# Mutating a nanobody against a Sco4008-type repressor domain

The starting design was a 118-residue nanobody, posed against a largely helical site on the HTH-type transcriptional repressor Sco4008 C-terminal domain-containing protein from Actinomycetes.

Target: MPIPEQIRWYALEALNNPDGVRLLAWGGLEYSGPKDDPDHAPRADRLNGFFERLHARQERGELPAEVDPACLTVMLMAATMATTSLPHVIAGACGVDPRDPEFVRHYADQVAIVAGLLGLGSP

Starting nanobody: QVQLQESGGGLVQAGGSLRLSCAASGSINSNSPMGWYRQAPGKEREFVAAIDSDGYATYADSVKGRFTISRDNAKNTVYLQMNSLKPEDTAVYYCAVFEPGWFGDDYWGQGTQVTVSS

Predicted structure:
């Protein structure tokens, strides 16, 4: 799947699995190290596939060499979660109910557009 | 616990058509996107098409205008209408279901062979 479309789908998780997004964000706020995190290794394995895709694009010159693919992966993930993790910021900045399905779809489209502008749009 | 069953593969002449189906069963999130990937011998598995629960479809550039993805949410079934088939479309076609989110599981079918002869 093209990365911008995949990012769009990840951002729609706020509608499709809101409890899952809330649990992930809450786990971050309560984080106390990998020893107390039974999901550390499986989470890292899941993200590695996406990291490998970004790294492969960088090797082909489709992503700037100064971008760290691991950091970009985390930045994109955080951006896709924002309607759930930062609802109070979104309400202020965008003047909307961040839980409104139409806004969540619009926000998902915006994150996908940014991913495309970074050069991630072509397989 | 999701099981995927593809059907509709076979041998077809260049310029012909096939329709693939994939029925999903088990504990399926109704909001899960569904899609098709393919793998030719000696090549990596590549994206063909995907469709979300709202019917928003995405295609690989190599199949745009020739292939159409659709889904029946009541049957948890995804379809791939393949028209104007070319020998380079020859591959094993895999159905996929993607649980929502970064950490959702991906489920794959066993694959169905599509062979396009000259």
């Amino acid at each position: 799947m093209p990365i911008p479309e995949q990012i769009r789908w990840y951002a729609l998780e706020a509608l499709n699995n809101p409890d899952g997004v809330r649990l992930l964000a809450w786990g971050g706020l309560e984080y106390s190290g990998p020893k107390d995190d039974p999901d550390h290794a499986p989470r890292a394995d899941r993200l590695n596939g996406f990291f490998e895709r970004l790294h492969a694009r960088q090797e082909r010159g489709e992503l700037p060499a100064e971008v760290d693919p691991a950091c970009l992966t985390v930045m994109l993930m955080a951006a896709t979660m924002a309607t759930t993790s930062l609802p109070h910021v979104i309400a202020g900045a965008c003047g909307v109910d961040p839980r409104d399905p139409e806004f969540v779809r619009h926000y998902a489209d915006q994150v996908a557009i940014v991913a495309g502008l970074l050069g991630l749009g072509s397989p | 616990q999701v099981q995927l069953q593809e059907s509709g593969g076979g041998l077809v002449q260049a310029g012909g058509s096939l329709r693939l189906s994939c029925a999903a069963s088990g504990s399926i999130n109704s909001n899960s996107p569904m899609g098709w990937y393919r793998q030719a011998p000696g090549k990596e598995r590549e994206f063909v098409a995907a469709i979300d629960s709202d019917g928003y479809a995405t295609y690989a550039d190599s199949v745009k205008g020739r292939f159409t993805i659709s889904r029946d949410n009541a049957k948890n079934t995804v379809y791939l209408q393949m028209n104007s088939l070319k020998p380079e479309d020859t591959a094993v076609y895999y159905c996929a279901v993607f649980e929502p989110g970064w950490f959702g599981d991906d489920y794959w079918g066993q694959g169905t062979q599509v062979t396009v002869s000259s």

Numbering runs sequentially along each chain, without an antibody scheme. In CDR3, W102 and F103 sat among the target's helices. CDR1 met target W9 and N16, CDR2 formed salt bridges with target R8 and R105, and framework residues Y37 and F47 lay against the target's N-terminus.

Nobody measured binding here: every structure and outcome came from a prediction model. Each step mutated the running best, and only improvements were carried forward.

## Step 1: F103→I/D106→L

F103 rested against target L24, R43, R46, L47 and M77, while D106, also in CDR3, had no steady contact. The predicted outcome for target engagement was a large loss. No reliable pose emerged. Branched isoleucine may have fitted poorly, but the lost aspartate could also have mattered.

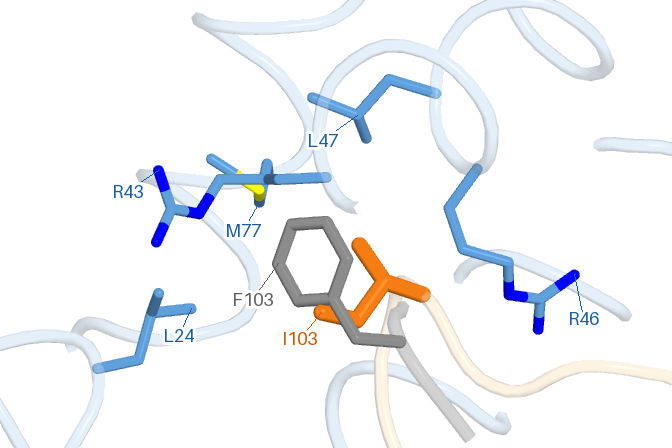
F103→I laid onto the earlier pose near target L24, R43, R46, L47 and M77, with the old side chain gray, the new orange and target residues blue. Each close-up shows one of several predicted models, with close polar atoms joined by dashes; only those that persist from model to model count as bonds in the text.

## Step 2: P33→S

P33, in CDR1, packed against target W9. The model suggested that serine greatly hindered recognition, and it could not place the nanobody confidently. Proline offers tryptophan a rigid, nonpolar surface, which a small, polar serine probably could not replace.

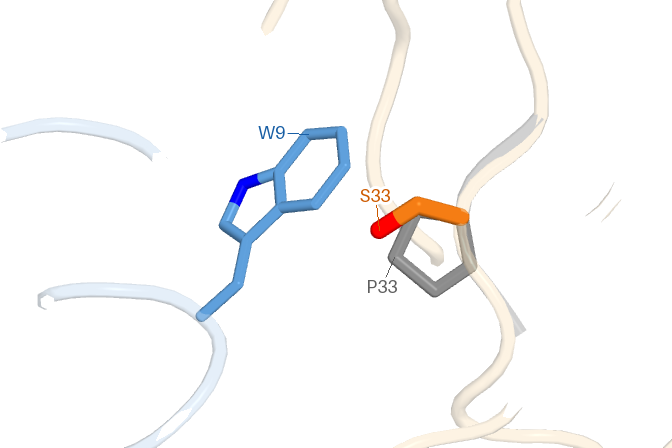
P33→S laid onto the earlier pose beside target W9.

## Step 3: T58→S/F103→N

T58, in CDR2, touched target P2 and E5, and F103 occupied its site around target L24, L47 and M77. By the model's reckoning, this variant was a far weaker binder than the running best. Its pose was uncertain. A polar amide among greasy side chains is the likelier problem, though the mutations were not separated.

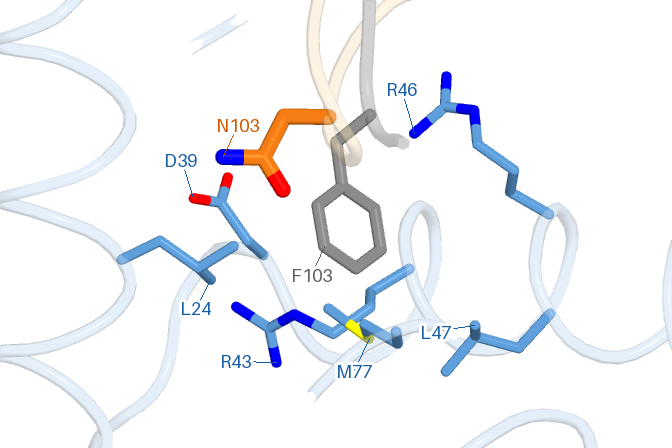
F103→N with target L24, R43, R46, L47 and M77.

## Step 4: N31→Y/W102→F

N31, in CDR1, touched target N16. W102 packed against target I7, Y10, L47, F50, L76 and M77 and hydrogen-bonded to T80. The interface was predicted to bind far worse, with no dependable pose. Phenylalanine is smaller and lacks the indole NH, a plausible cause, although the tyrosine may have contributed.

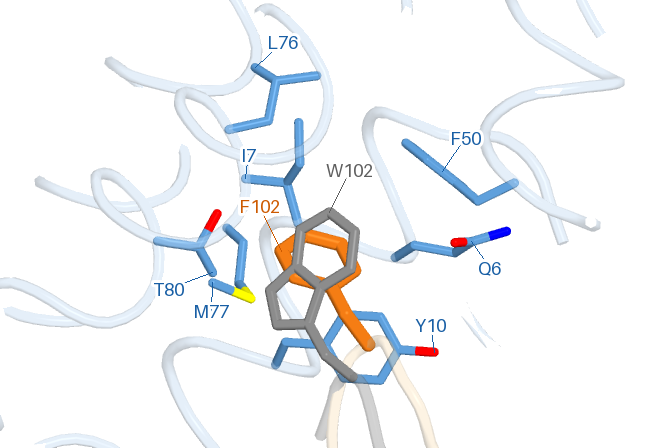
W102→F with target I7, Y10, F50, L76, M77 and T80.

## Step 5: F98→D/G101→A

In CDR3, F98 grazed target W9, and G101 grazed target Y10 and E13. The computed result was a large loss of engagement, without a convincing pose. Such light contacts explain little, but trading an aromatic ring for a charge may have unsettled the loop.

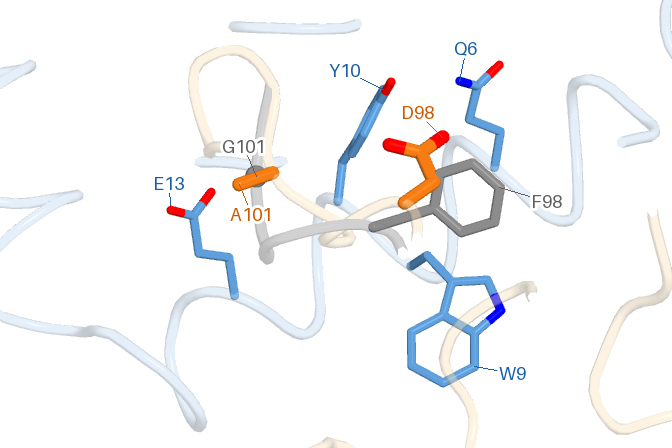
G101→A and F98→D near target W9, Y10 and E13.

## Step 6: N31→H/G101→S

N31 lay against target N16, and G101 only skimmed target Y10 and E13. The model suggested that this pair enhanced recognition, so it became the running best.

H31 kept the packing and added a hydrogen bond to target N16. S101 remained a light contact, and P100 gained packing on target W9. Histidine's polar ring suits an amide partner, so the new bond may explain the gain, though neither mutation was tried alone.

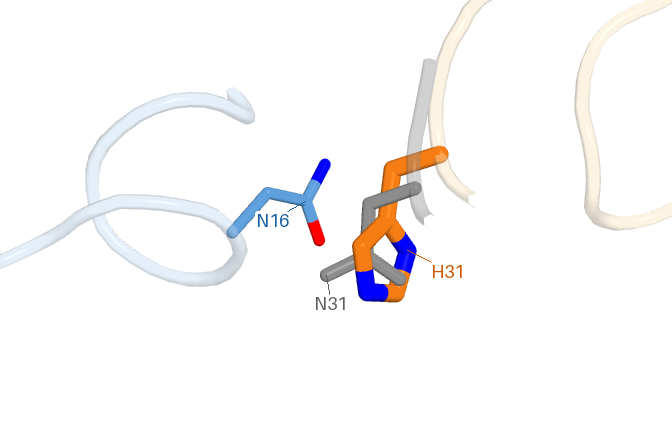
N31→H beside target N16.

## Step 7: Y56→R

Y56, in CDR2, packed against target E5 and R8. By the model's reckoning, the arginine variant was a stronger binder, and it was carried forward.

R56 still packed on target R8 and now formed a salt bridge with target D109. Reaching that carboxylate apparently outweighed having two positive charges close together.

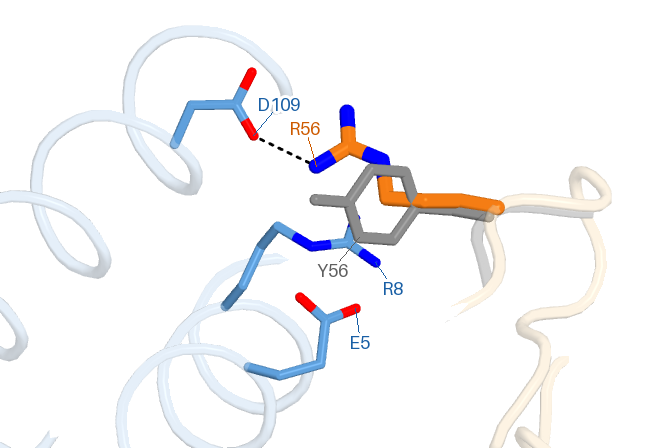
Y56→R with target E5, R8 and D109.

## Step 8: F103→Y/D105→P

Besides its side-chain packing, F103 now made a backbone hydrogen bond to target R46, which also formed a salt bridge with CDR3's D105. The modelled interface bound far worse, and no trustworthy pose was found. Proline cannot make that bridge and restricts the backbone, while tyrosine brings a hydroxyl toward nonpolar residues. Either could have been responsible.

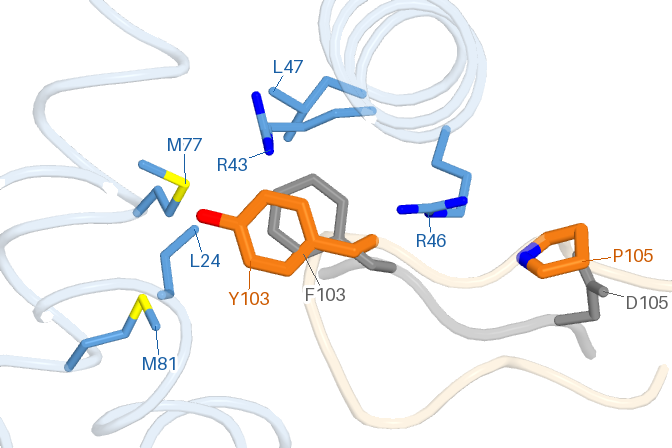
F103→Y and D105→P with target L24, R43, R46, L47 and M77.

## Step 9: N29→S/E99→S

N29, in CDR1, had no steady contact, while CDR3's E99 sat near the like-charged target E13. The predicted outcome for engagement was an improvement, and both serines were kept.

S29 stayed off the target, and S99 brushed target W9 and Y10. P100 gained packing on target E13, while T58 lost target P2. Relief of charge repulsion is the natural reading, though a contribution from S29 cannot be excluded.

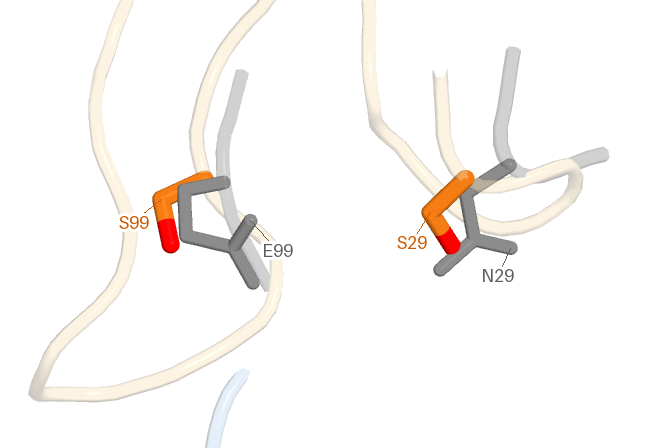
E99→S and N29→S, with no target residue close enough to draw.

## Step 10: R56→Y/P100→G

R56 bridged to target D109 and packed on target R8, and P100 leaned on target E13. The model suggested that these mutations hindered recognition.

Y56 returned to target E5 and R8 without the salt bridge, and G100 only grazed target W9, Y10 and E13. Packing also disappeared between S101 and target E13, and between Y37 and target M1. The missing bridge fits step 7, and glycine may additionally have loosened CDR3.

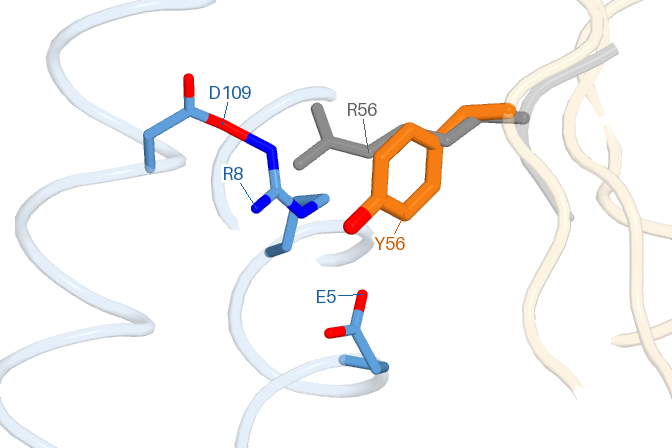
R56→Y with target E5, R8 and D109.

## Step 11: P100→F/G104→A

P100 packed against target E13, while G104 lightly touched target R46. By the model's reckoning, this variant was a much weaker binder.

F100 spread across target W9, E13 and N16, and A104 still only grazed target R46. However, H31 lost its hydrogen bond to target N16, and S101 its packing on target E13. The bulky ring may have displaced its neighbors, or either mutation may have reshaped the loop.

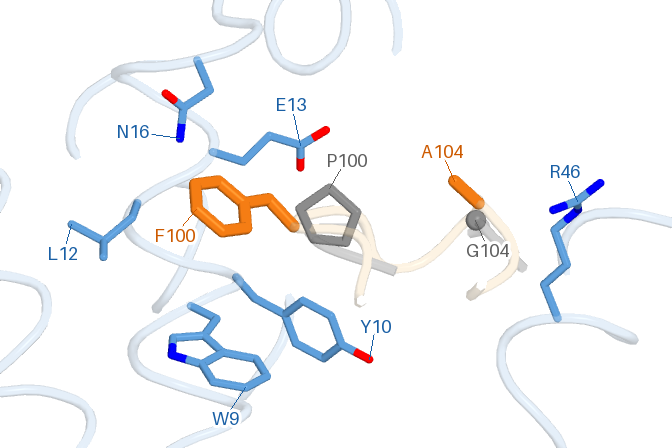
P100→F and G104→A near target W9, E13, N16 and R46.

## Step 12: D54→N/W102→K

D54, in CDR2, by now barely reached target R105, while W102 filled its pocket and hydrogen-bonded to target T80. The interface was expected to bind far worse, and the pose was unresolved. Burying lysine's charge in a hydrophobic pocket seems costlier than neutralizing a marginal aspartate, although this pair cannot establish that.

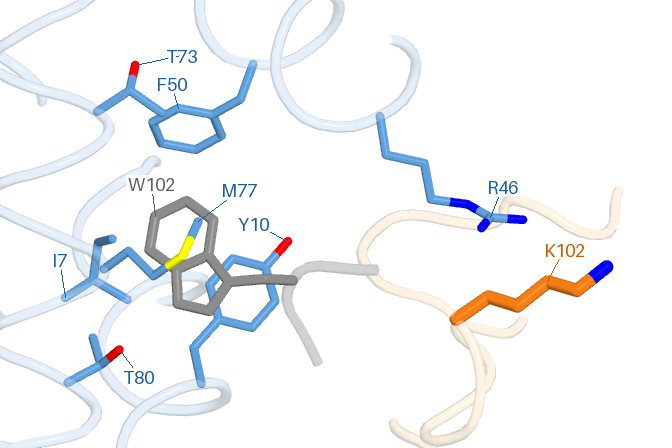
W102→K laid onto the earlier pose near target I7, Y10, F50, M77 and T80.

## Step 13: W102→L

W102 contacted target I7, Y10, F50, L76, M77 and T80. The predicted outcome of leucine alone was a large loss, with no credible pose. Hydrophobicity by itself was apparently insufficient, and the pocket probably favors the indole's size, flat shape and hydrogen bond donor.

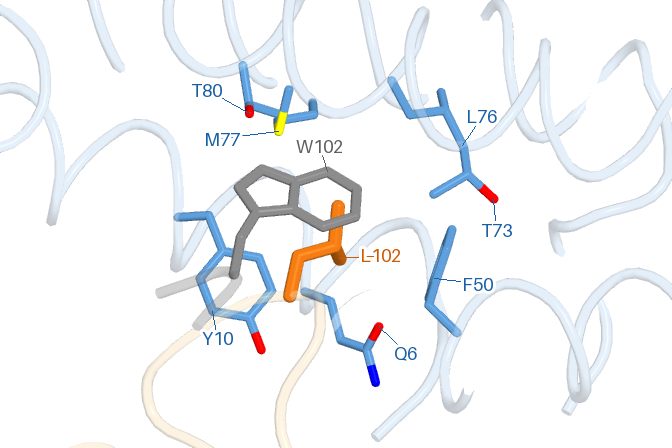
W102→L with target Y10, F50, L76, M77 and T80.

## Step 14: S99→T

S99 lightly touched target W9 and Y10. The model suggested that threonine hindered recognition.

T99 brushed only target Y10. P100 and S101 lost their packing on target E13, and F98 lost target M1, although A50, T58 and P100 gained contacts with target M1, P2 and W9, respectively. The extra methyl group may have nudged CDR3 out of position.

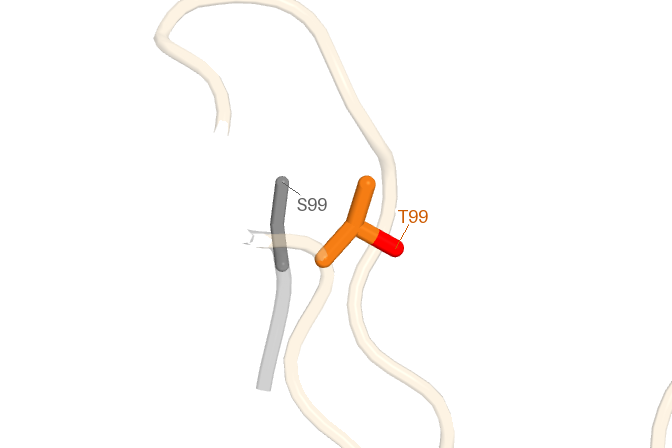
S99→T, with no target residue close enough to draw.

## Step 15: P33→Y/W102→M

P33 sat against target W9, and W102 in the pocket beside target T80. By the model's reckoning, this variant was a far weaker binder, and it could not be positioned reliably. Methionine lacks the indole's shape and NH, and tyrosine may have crowded target W9. Their effects cannot be separated.

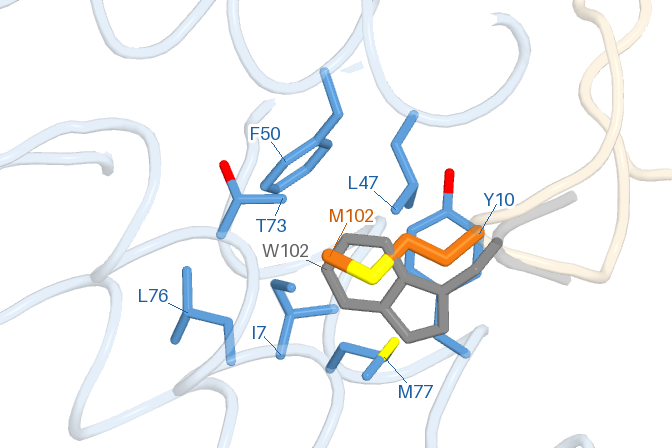
W102→M with target I7, Y10, F50, L76 and M77.

## Step 16: P33→K

P33's packing partner was still target W9. With lysine, the modelled interface bound far worse.

K33 packed on target M1 and W9, but A50 lost target W9, Y37 lost its packing on target M1, and D52 lost its salt bridge with target R8. New contacts from P100 and W102 evidently did not compensate. As with serine, losing the compact, rigid ring probably disturbed the fit.

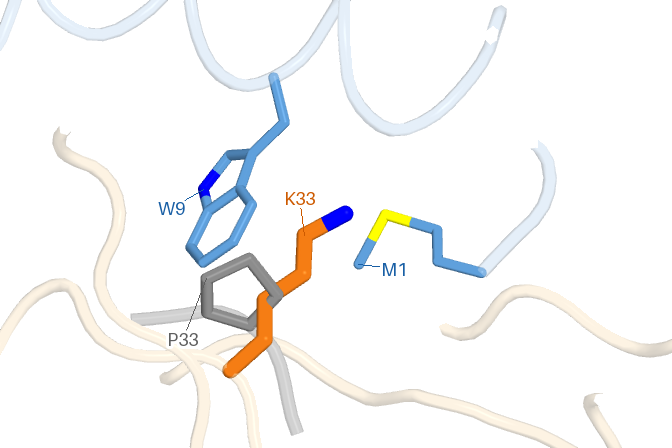
P33→K with target M1 and W9.

## Step 17: D52→S/F103→L

D52, in CDR2, bridged to target R8 but sat near the like-charged target E5. F103 packed on target L24, R43, R46, L47 and M77. The predicted engagement was essentially unchanged, so the running best stayed.

S52 only skimmed target R8 and W9, while D54 took over the salt bridge. L103 lost target M77 but kept the other packing and the backbone hydrogen bond to target R46. Position 103 therefore seems not to require an aromatic ring, at least alongside S52.

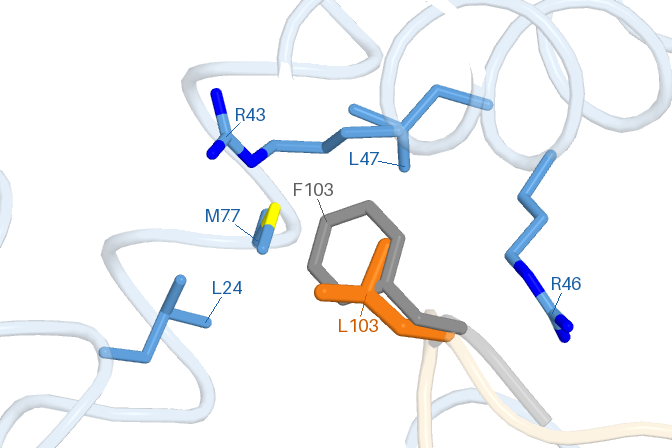
F103→L with target L24, R43, R46, L47 and M77.

## The final design

The best design overall came from step 9 and carried N29→S/N31→H/Y56→R/E99→S/G101→S. It was predicted to bind far better than the start, with a confidently modelled interface.

Final nanobody: QVQLQESGGGLVQAGGSLRLSCAASGSISSHSPMGWYRQAPGKEREFVAAIDSDGRATYADSVKGRFTISRDNAKNTVYLQMNSLKPEDTAVYYCAVFSPSWFGDDYWGQGTQVTVSS

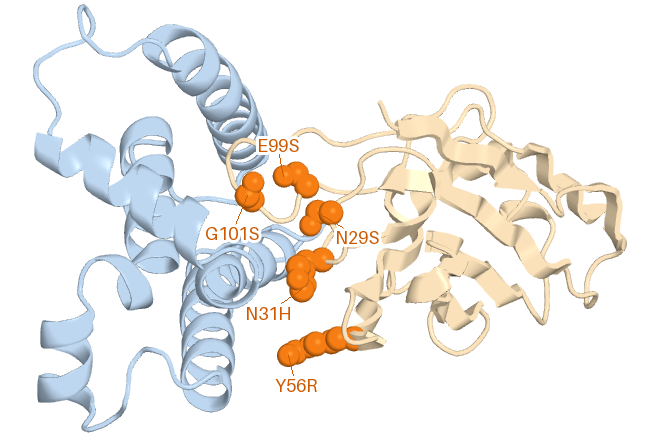
The final complex, with the target pale blue, the nanobody pale orange and side chains that differ from the start as orange spheres.

## What this target wants

The predictions favor a CDR3 anchored by W102, which fills a hydrophobic pocket and hydrogen-bonds to target T80, and by a nonpolar residue at 103, either phenylalanine or possibly leucine. They also favor keeping P33 against target W9. Every variant that replaced W102 or P33 was predicted to bind far worse.

Around those anchors, the model preferred arginine at 56 to reach target D109, and serine over threonine at 99. Less certainly, because the mutations came in pairs, it favored H31 against target N16, proline at 100, D105 beside target R46, and an acid at 52 or 54 for target R8.

The predictions argue against negative charge near target E13, polar side chains at 103, and extra bulk at 99 or 100, where new contacts came at the expense of existing ones.